Side-chain requirements of an antibody Fv against glucose transporter subunit EIIB

A protein surface that mixes opposite charges with aromatic rings and accessible backbone is a demanding partner, because a binder must cover the nonpolar groups while compensating the polar ones for the water they lose. The site considered here, on the EIIB subunit of a bacterial glucose PTS transporter, posed this problem across its helices and strands.

Target sequence: MGNTNNKYKKISQEIVNVIGEDNIDSATHCATRLRLSVTDRKKIDDEKIEEIDEVKGVFYTGGQYQIILGTGIVNNVYDEMSKMYDFENVTKEKMKENKQGRFQKALDC

Starting Fv: VH: QVQLVQSGAEVKKPGASVKVSCKASGYTFDDLIIHWVRQAPGQGLEWMGYIRLLTGTTKYNEKFKGKATMTSDTSASTAYMELSSLRSDDTAVYYCARLDPQEGPEFTYWGQGTTVTVSS VL: DIVMTQSPSTLSASVGDRVTITCKASQSIGNDVAWYQQKPGKAPKLLISDASTLQSGVPSRFSGSGSGTEFTLTISSLQPDDFATYFCQQTRKWSATFGQGTKLEIK

Predicted complex (target, then binder):
């Protein structure tokens, strides 16, 4: 019964439940933000995301839905999210040579 | 430079309504979020809610649901707040404010305030 | 909702005094506190973010401290320009919650 893992796993699940797994194309993060490439930004209930524990707020820019978490918090949430989800809507390209499913290396904020 | 410019002072009678505007300029973000904050005479700051100009979606402090209606005109970079069924205790200065998501959740930019006076 | 309780409501002091204003949160909020200064007829001005980080252009006589549920704003040597009303704000959620304010008056 890992309370710390359970917390970040729960946060990850709540985020994906509100946004919809099929609405997320890819995910990455920076020092403080989870960054999601989404298919339809207007389907996302921002208020429900903002009510999630540890979420400070949400912001959409540069084609990314950004969820503001704290330093350290975001890493743990991203790690749990990457364990639980394969966002199959990410096209397709040559997966094994590079990069990226829906999860990308961290970006500076 | 980032600026928030609000509409001018209003004097209204009880039962009337008023619509305050807040025009934003000098910003580069797609998802401009305008918060509204009330300050009654001699009183503190009270958060009323926000509106996202990109989507028109809103969040209200429960205290102001039914009193305040926030709308926007995204092409004009302008947020509006309408107060309905005005009473004398709606007399206050109404500020718009925004945070800079790249800087943090604090209100870095404020409008000059719009004084609404409700008197018979 | 996170409630911010600020004290004192009014503080009388003289130029040169050291003053301290306290803000308590109804739950632990880490360092998610901002402090604002407001002069009569003006919009608030952000002084401190993240409990202790001074904003650019804010005099070094202002400082903030605290974490969890208790936070303080300190002015080490009060100047005439510092007579104003001060507000704390929780920044853990974008649905902002302010303390009720502390009016700093000249003695």
């Amino acid at each position: 019964m890992g309370n710390t893992n359970n917390k970040y796993k729960k946060i990850s699940q709540e985020i994906v439940n509100v946004i919809g797994e099929d609405n997320i194309d890819s995910a990455t993060h920076c020092a403080t933000r989870l960054r999601l490439s989404v298919t339809d930004r207007k389907k996302i209930d921002d208020e429900k995301i903002e009510e999630i524990d540890e979420v400070k707020g949400v912001f959409y820019t540069g084609g990314q839905y950004q969820i503001i978490l704290g330093t350290g918090i975001v890493n743990n949430v991203y790690d749990e999210m990457s364990k639980m989800y394969d966002f199959e809507n990410v096209t397709k390209e040559k997966m094994k040579e590079n990069k990226q499913g829906r999860f990308q290396k961290a970006l500076d904020c | 430079q980032v600026q928030l410019v609000q509409s001018g002072a209003e004097v209204k009678k009880p039962g009337a309504s008023v619509k305050v505007s807040c025009k934003a300029s000098g910003y580069t973000f797609d998802d401009l979020i305008i918060h509204w904050v009330r300050q009654a005479p001699g009183q503190g700051l009270e958060w009323m809610g926000y509106i996202r100009l990109l989507t028109g979606t809103t969040k209200y402090n429960e205290k102001f649901k039914g009193k305040a209606t926030m709308t926007s005109d995204t092409s004009a970079s302008t947020a509006y707040m309408e107060l309905s069924s005005l009473r004398s205790d709606d007399t206050a200065v109404y500020y718009c404010a925004r945070l800079d998501p790249q800087e943090g959740p604090e209100f870095t930019y404020w409008g000059q305030g719009t004084t609404v006076t409700v008197s018979s | 909702d996170i409630v911010m309780t600020q004290s004192p409501s009014t503080l009388s002091a003289s130029v040169g005094d050291r003053v301290t204003i306290t803000c308590k949160a109804s739950q632990s909020i880490g360092n998610d506190v901002a402090w604002y200064q407001q002069k009569p007829g003006k919009a608030p001005k952000l002084l401190i973010s993240d409990a202790s980080t001074l904003q650019s252009g804010v005099p070094s006589r202002f400082s903030g401290s605290g974490s969890g549920t208790e936070f303080t704003l300190t002015i080490s040597s009060l100047q005439p320009d510092d007579f104003a009303t001060y507000f704390c704000q929780q920044t853990r959620k974008w649905s902002a919650t302010f303390g009720q304010g502390t009016k700093l008056e000249i003695k």

Structures and outcomes alike were computed, so the predicted effects on binding may not match experiment. Heavy- and light-chain residues carry the prefixes H: and L:, and target residues carry none. Numbering is sequential along each chain and follows no antibody scheme. Each mutant was compared with the parent sequence, the best design at that point.

The pair H:Asp31→Tyr in CDR-H1 and L:Arg92→Asn in CDR-L3 ranked worse. The aspartate had formed a salt bridge with Arg41, lain against Phe59 and Tyr60, and hydrogen-bonded to the Tyr60 backbone, while the arginine had paired with Glu54. The mutant could not be placed reliably, and neither replacement could be blamed alone.

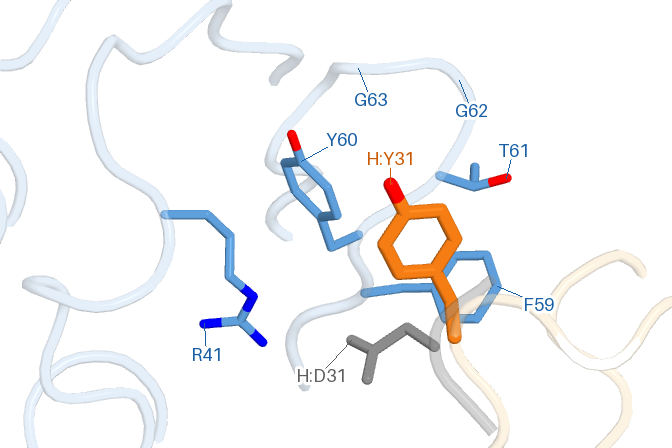
H:Asp31→Tyr overlaid on the parent pose near Arg41, Phe59 and Tyr60, with the old side chain gray, the new one orange and target residues blue. Only one of the repeated predictions is pictured each time, with dashes for its possible hydrogen bonds; the text counts only contacts that most of the models share.

Combining L:Arg92→Lys with L:Lys93→Asn was inferior by the score. L:Lys93 had hydrogen-bonded to the backbone of Glu50, Ile52 and Val55. A short, neutral asparagine probably could not do the same, although no dependable pose emerged to separate the two effects.

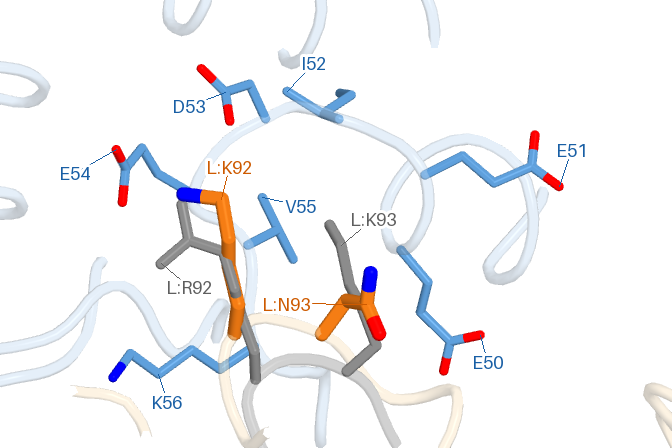
L:Arg92→Lys and L:Lys93→Asn beside the target segment from Glu50 to Lys56.

With L:Asp32→Gln in CDR-L1, the Fv was predicted to bind worse. The new geometry was uncertain, but an amide lacks the charge needed for the aspartate's salt bridge to Lys56.

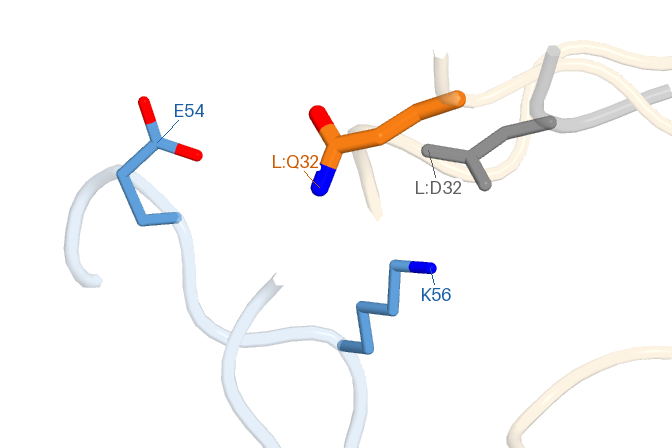
L:Asp32→Gln near Glu54 and Lys56.

The CDR-L3 replacement L:Trp94→Met ranked far better and gave the new parent sequence. Tryptophan had hydrogen-bonded to the Lys56 backbone and rested against Lys56, Gly57, Val58 and Ile68, whereas methionine lay against Glu50 and Gly57. Elsewhere, L:Asp32 gained packing with Lys56, and H:Asp31 lost its bond to the Tyr60 backbone. These contacts did not readily explain so large a gain, though a slim, flexible side chain may have fitted more easily than the rigid indole.

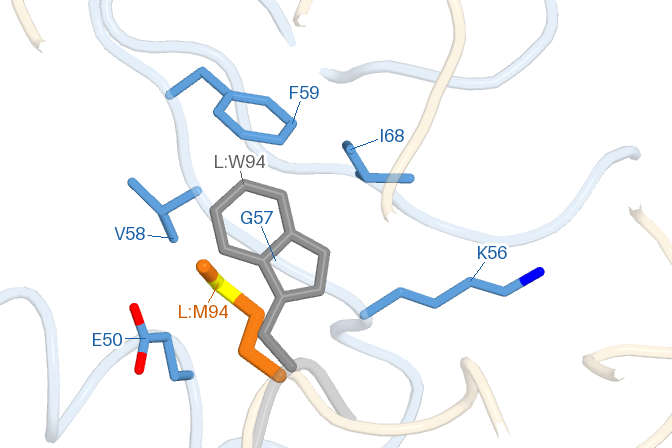
L:Trp94→Met with Glu50, Lys56, Gly57, Val58 and Ile68.

H:Ile33→Phe, in CDR-H1, was far inferior by the score. Isoleucine had made nonpolar contact with Phe59. The larger ring may have crowded that spot, but the mutant yielded no trustworthy structure.

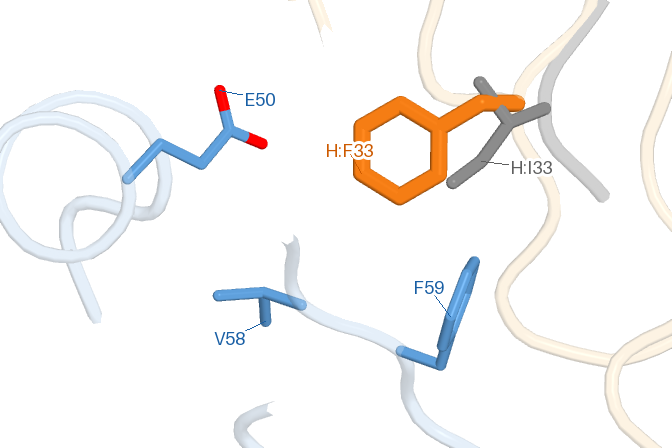
H:Ile33→Phe overlaid on the parent pose near Glu50, Val58 and Phe59.

The mutant carrying H:Gly56→Asp in CDR-H2 was superior by the score and became the parent sequence. Neither residue touched the target consistently, although a hydrogen bond appeared between the backbones of H:Asp31 and Tyr60. The benefit was presumably indirect, perhaps arising from a less flexible loop.

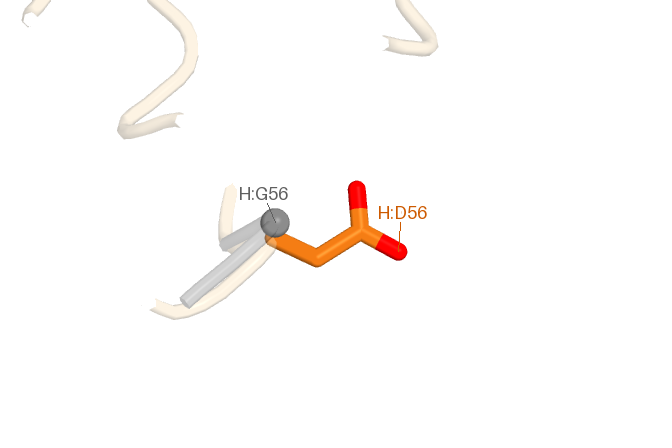
H:Gly56→Asp, with no target residue close enough to be drawn.

In CDR-H3, H:Pro101→Lys ranked worse. Lysine preserved the hydrogen bond from its backbone to Arg33 but not proline's contact with Phe59. The H:Asp31 backbone bond to Tyr60 also disappeared, as did the packing of H:Arg52 against Asp46 and of L:Asp32 against Lys56. The compact proline ring probably suited the aromatic surface and steadied the loop.

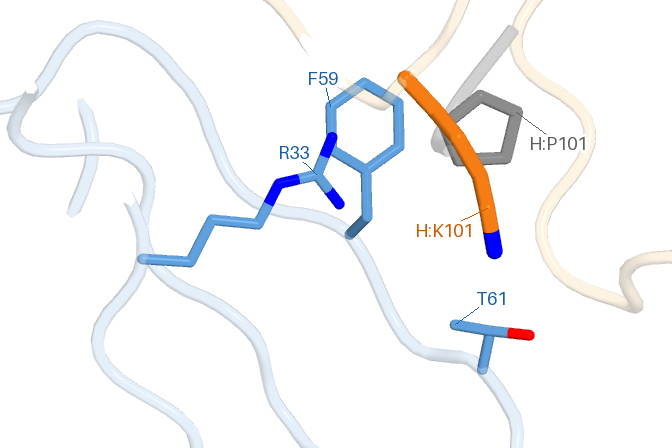
H:Pro101→Lys beside Arg33, Phe59 and Thr61.

Predicted binding was far worse for H:Pro101→Arg together with L:Arg92→Lys. The backbone bond to Arg33 and the salt bridge to Glu54 survived, but position H:101 again left Phe59, and L:Asp32 no longer packed against Lys56. This was consistent with a preference for proline, although the light-chain replacement may have added to the penalty.

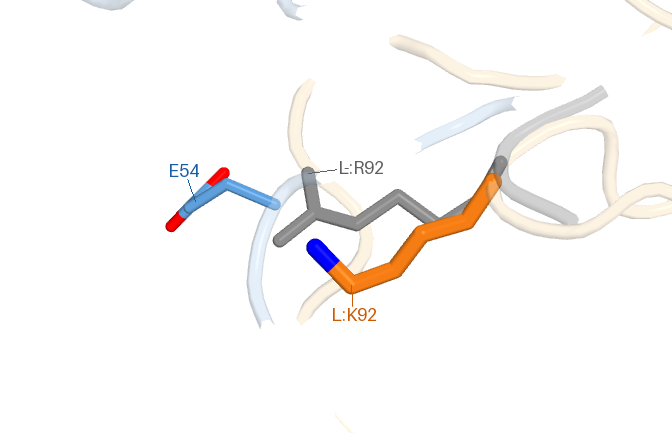
L:Arg92→Lys beside Glu54.

L:Lys93→Phe ranked far worse. The hydrogen bonds to the backbone of Glu50, Ile52 and Val55 gave way to a glancing contact with Lys56. L:Arg92 gained packing with Lys56, L:Met94 exchanged Glu50 for Phe59, and H:Asp31 lost its backbone bond to Tyr60. Backbone carbonyls favor a donor such as lysine's ammonium group, and the phenyl ring probably left them unsatisfied.

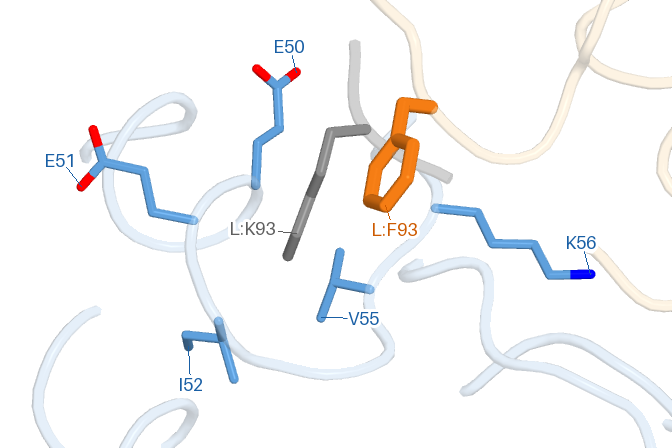
L:Lys93→Phe with Glu50, Ile52, Val55 and Lys56.

The double replacement H:Arg52→Lys and L:Lys93→Gln was far inferior by the score. Despite the nearby positive charge of Arg41, the CDR-H2 arginine had formed salt bridges with Asp46 and Glu50 and hydrogen-bonded to the Val58 backbone. The mutant's placement was unresolved. Lysine may have been unable to span the partners of the broad guanidinium group, but the loss of L:Lys93 could also have contributed.

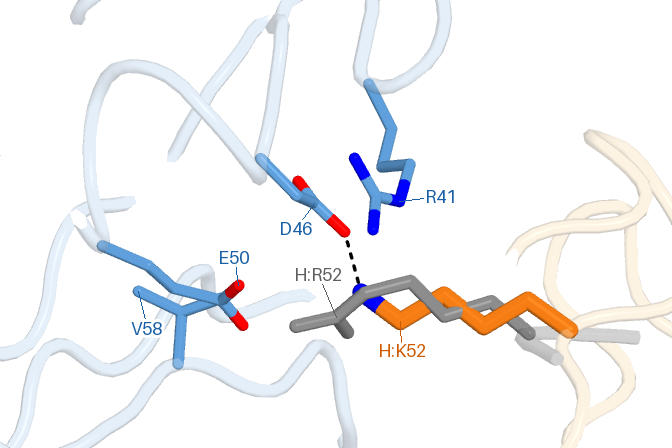
H:Arg52→Lys among Arg41, Asp46, Glu50 and Val58.

A mutant with H:Leu54→Glu in CDR-H2 and L:Arg92→Tyr was predicted to bind worse. Glutamate traded leucine's contact with Tyr60 for packing and a salt bridge with Arg41, while tyrosine traded the Glu54 salt bridge for a hydrogen bond to Asp53. The H:Asp31 backbone bond to Tyr60 was also lost. The new polar contacts apparently did not repay these combined losses.

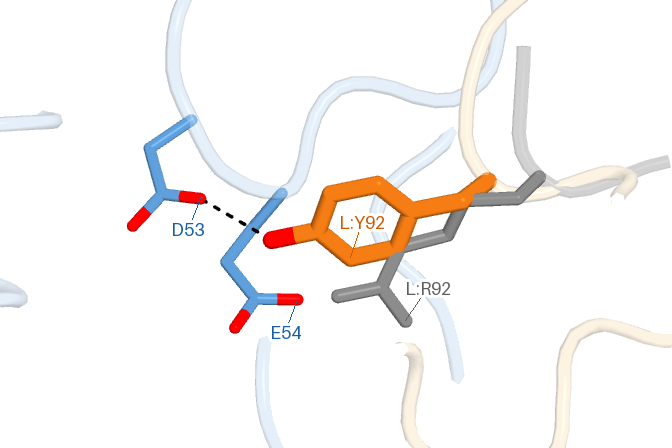
L:Arg92→Tyr near Asp53 and Glu54.

L:Lys93→Trp ranked worse than the parent sequence. The indole only grazed Lys56 and made none of lysine's bonds to the target backbone. H:Leu54 gained contact with Lys42, and L:Arg92 bonded to the Val55 backbone, which may explain why the penalty was milder than with phenylalanine.

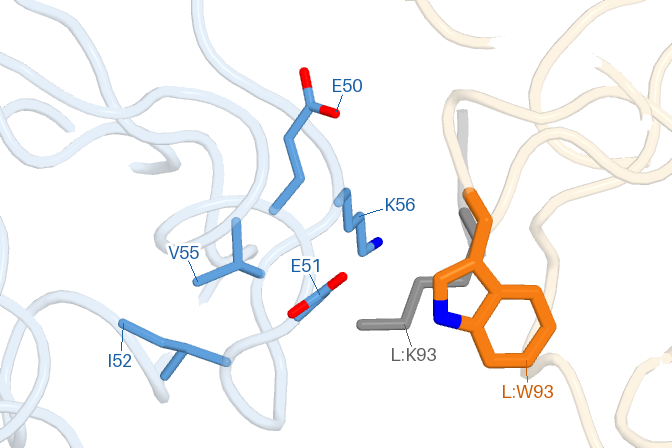
L:Lys93→Trp with Glu50, Ile52, Val55 and Lys56.

Together, H:Ile33→Val and H:Arg52→Tyr were predicted to bind far worse. One shortened the side chain that had met Phe59, and the other removed the charge facing Asp46 and Glu50. No reliable complex was obtained, and their contributions could not be separated.

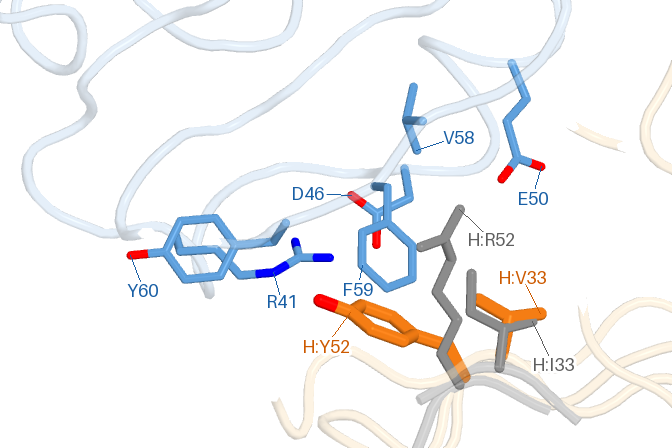
H:Ile33→Val and H:Arg52→Tyr overlaid on the parent pose near Asp46, Glu50, Val58 and Phe59.

On its own, H:Arg52→Val ranked far worse. The binding geometry was uncertain, but valine offers neither a charge for Asp46 and Glu50 nor a side-chain donor for the Val58 backbone. This single replacement gave the clearest evidence that the arginine mattered.

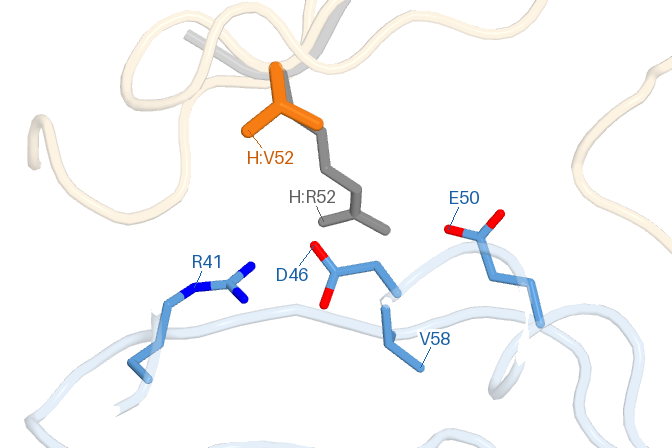
H:Arg52→Val overlaid on the parent pose near Arg41, Asp46, Glu50 and Val58.

L:Asp32→Glu was far inferior by the score. Both acids lay against Lys56 and formed a salt bridge with it, so the contacts did not explain the result. Since glutamine had also ranked worse, the extra methylene common to both may have been poorly tolerated.

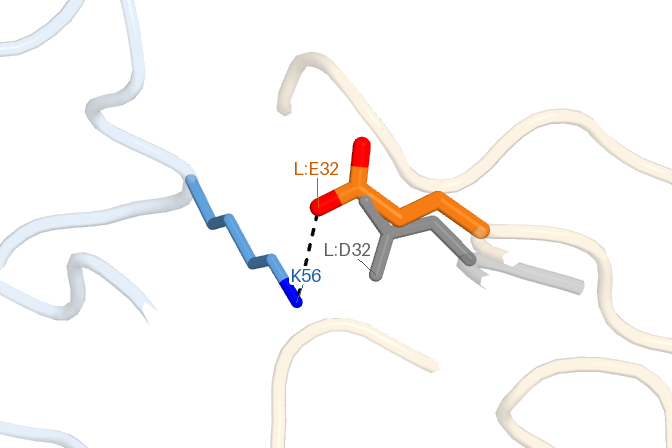
L:Asp32→Glu beside Lys56.

Pairing L:Gly30→Asp in CDR-L1 with L:Arg92→Tyr ranked better, and both replacements were kept. Where glycine had made no lasting contact, aspartate formed a salt bridge with Lys56, and tyrosine lay against the same lysine in place of arginine's pairing with Glu54. H:Pro101 gained contact with Thr61 and L:Met94 with Phe59, while L:Lys93 lost its bonds to the Glu50 and Ile52 backbone. Fuller enclosure of Lys56 plausibly accounted for the gain, but neither replacement was tested alone.

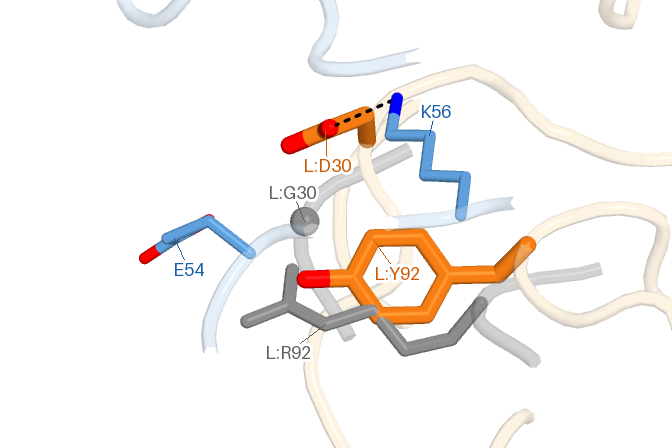
L:Gly30→Asp and L:Arg92→Tyr with Glu54 and Lys56.

The best design overall thus carried H:Gly56→Asp, L:Gly30→Asp, L:Arg92→Tyr and L:Trp94→Met. It ranked far better than the starting Fv, and its interface was predicted with confidence.

Final Fv: VH: QVQLVQSGAEVKKPGASVKVSCKASGYTFDDLIIHWVRQAPGQGLEWMGYIRLLTDTTKYNEKFKGKATMTSDTSASTAYMELSSLRSDDTAVYYCARLDPQEGPEFTYWGQGTTVTVSS VL: DIVMTQSPSTLSASVGDRVTITCKASQSIDNDVAWYQQKPGKAPKLLISDASTLQSGVPSRFSGSGSGTEFTLTISSLQPDDFATYFCQQTYKMSATFGQGTKLEIK

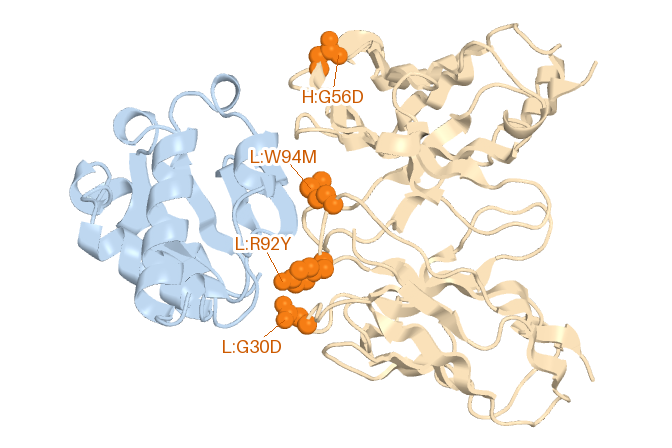
The whole final complex, with the target pale blue, the binder pale orange and side chains that differ from the start shown as orange spheres.

For this target, the predictions favored charged side chains of particular shape and reach. These were arginine at H:52, joining Asp46, Glu50 and the Val58 backbone, lysine at L:93, donating to the backbone at Val55, and a short aspartate at L:32 against Lys56. That lysine was further engaged by the combination of aspartate at L:30 and tyrosine at L:92. Around Gly57 and Phe59, the preference was for nonpolar residues of moderate size, namely methionine at L:94, proline at H:101 and isoleucine at H:33. H:Asp31 and H:Leu54 met Arg41 and Tyr60, though neither was varied alone, and aspartate at H:56 helped without steady contact.

The predictions disfavored aromatic rings at H:33, L:93 and L:94, long basic side chains at H:101, and loss of the arginine at H:52. They also argued against lengthening L:Asp32, even when its charge and salt bridge were preserved.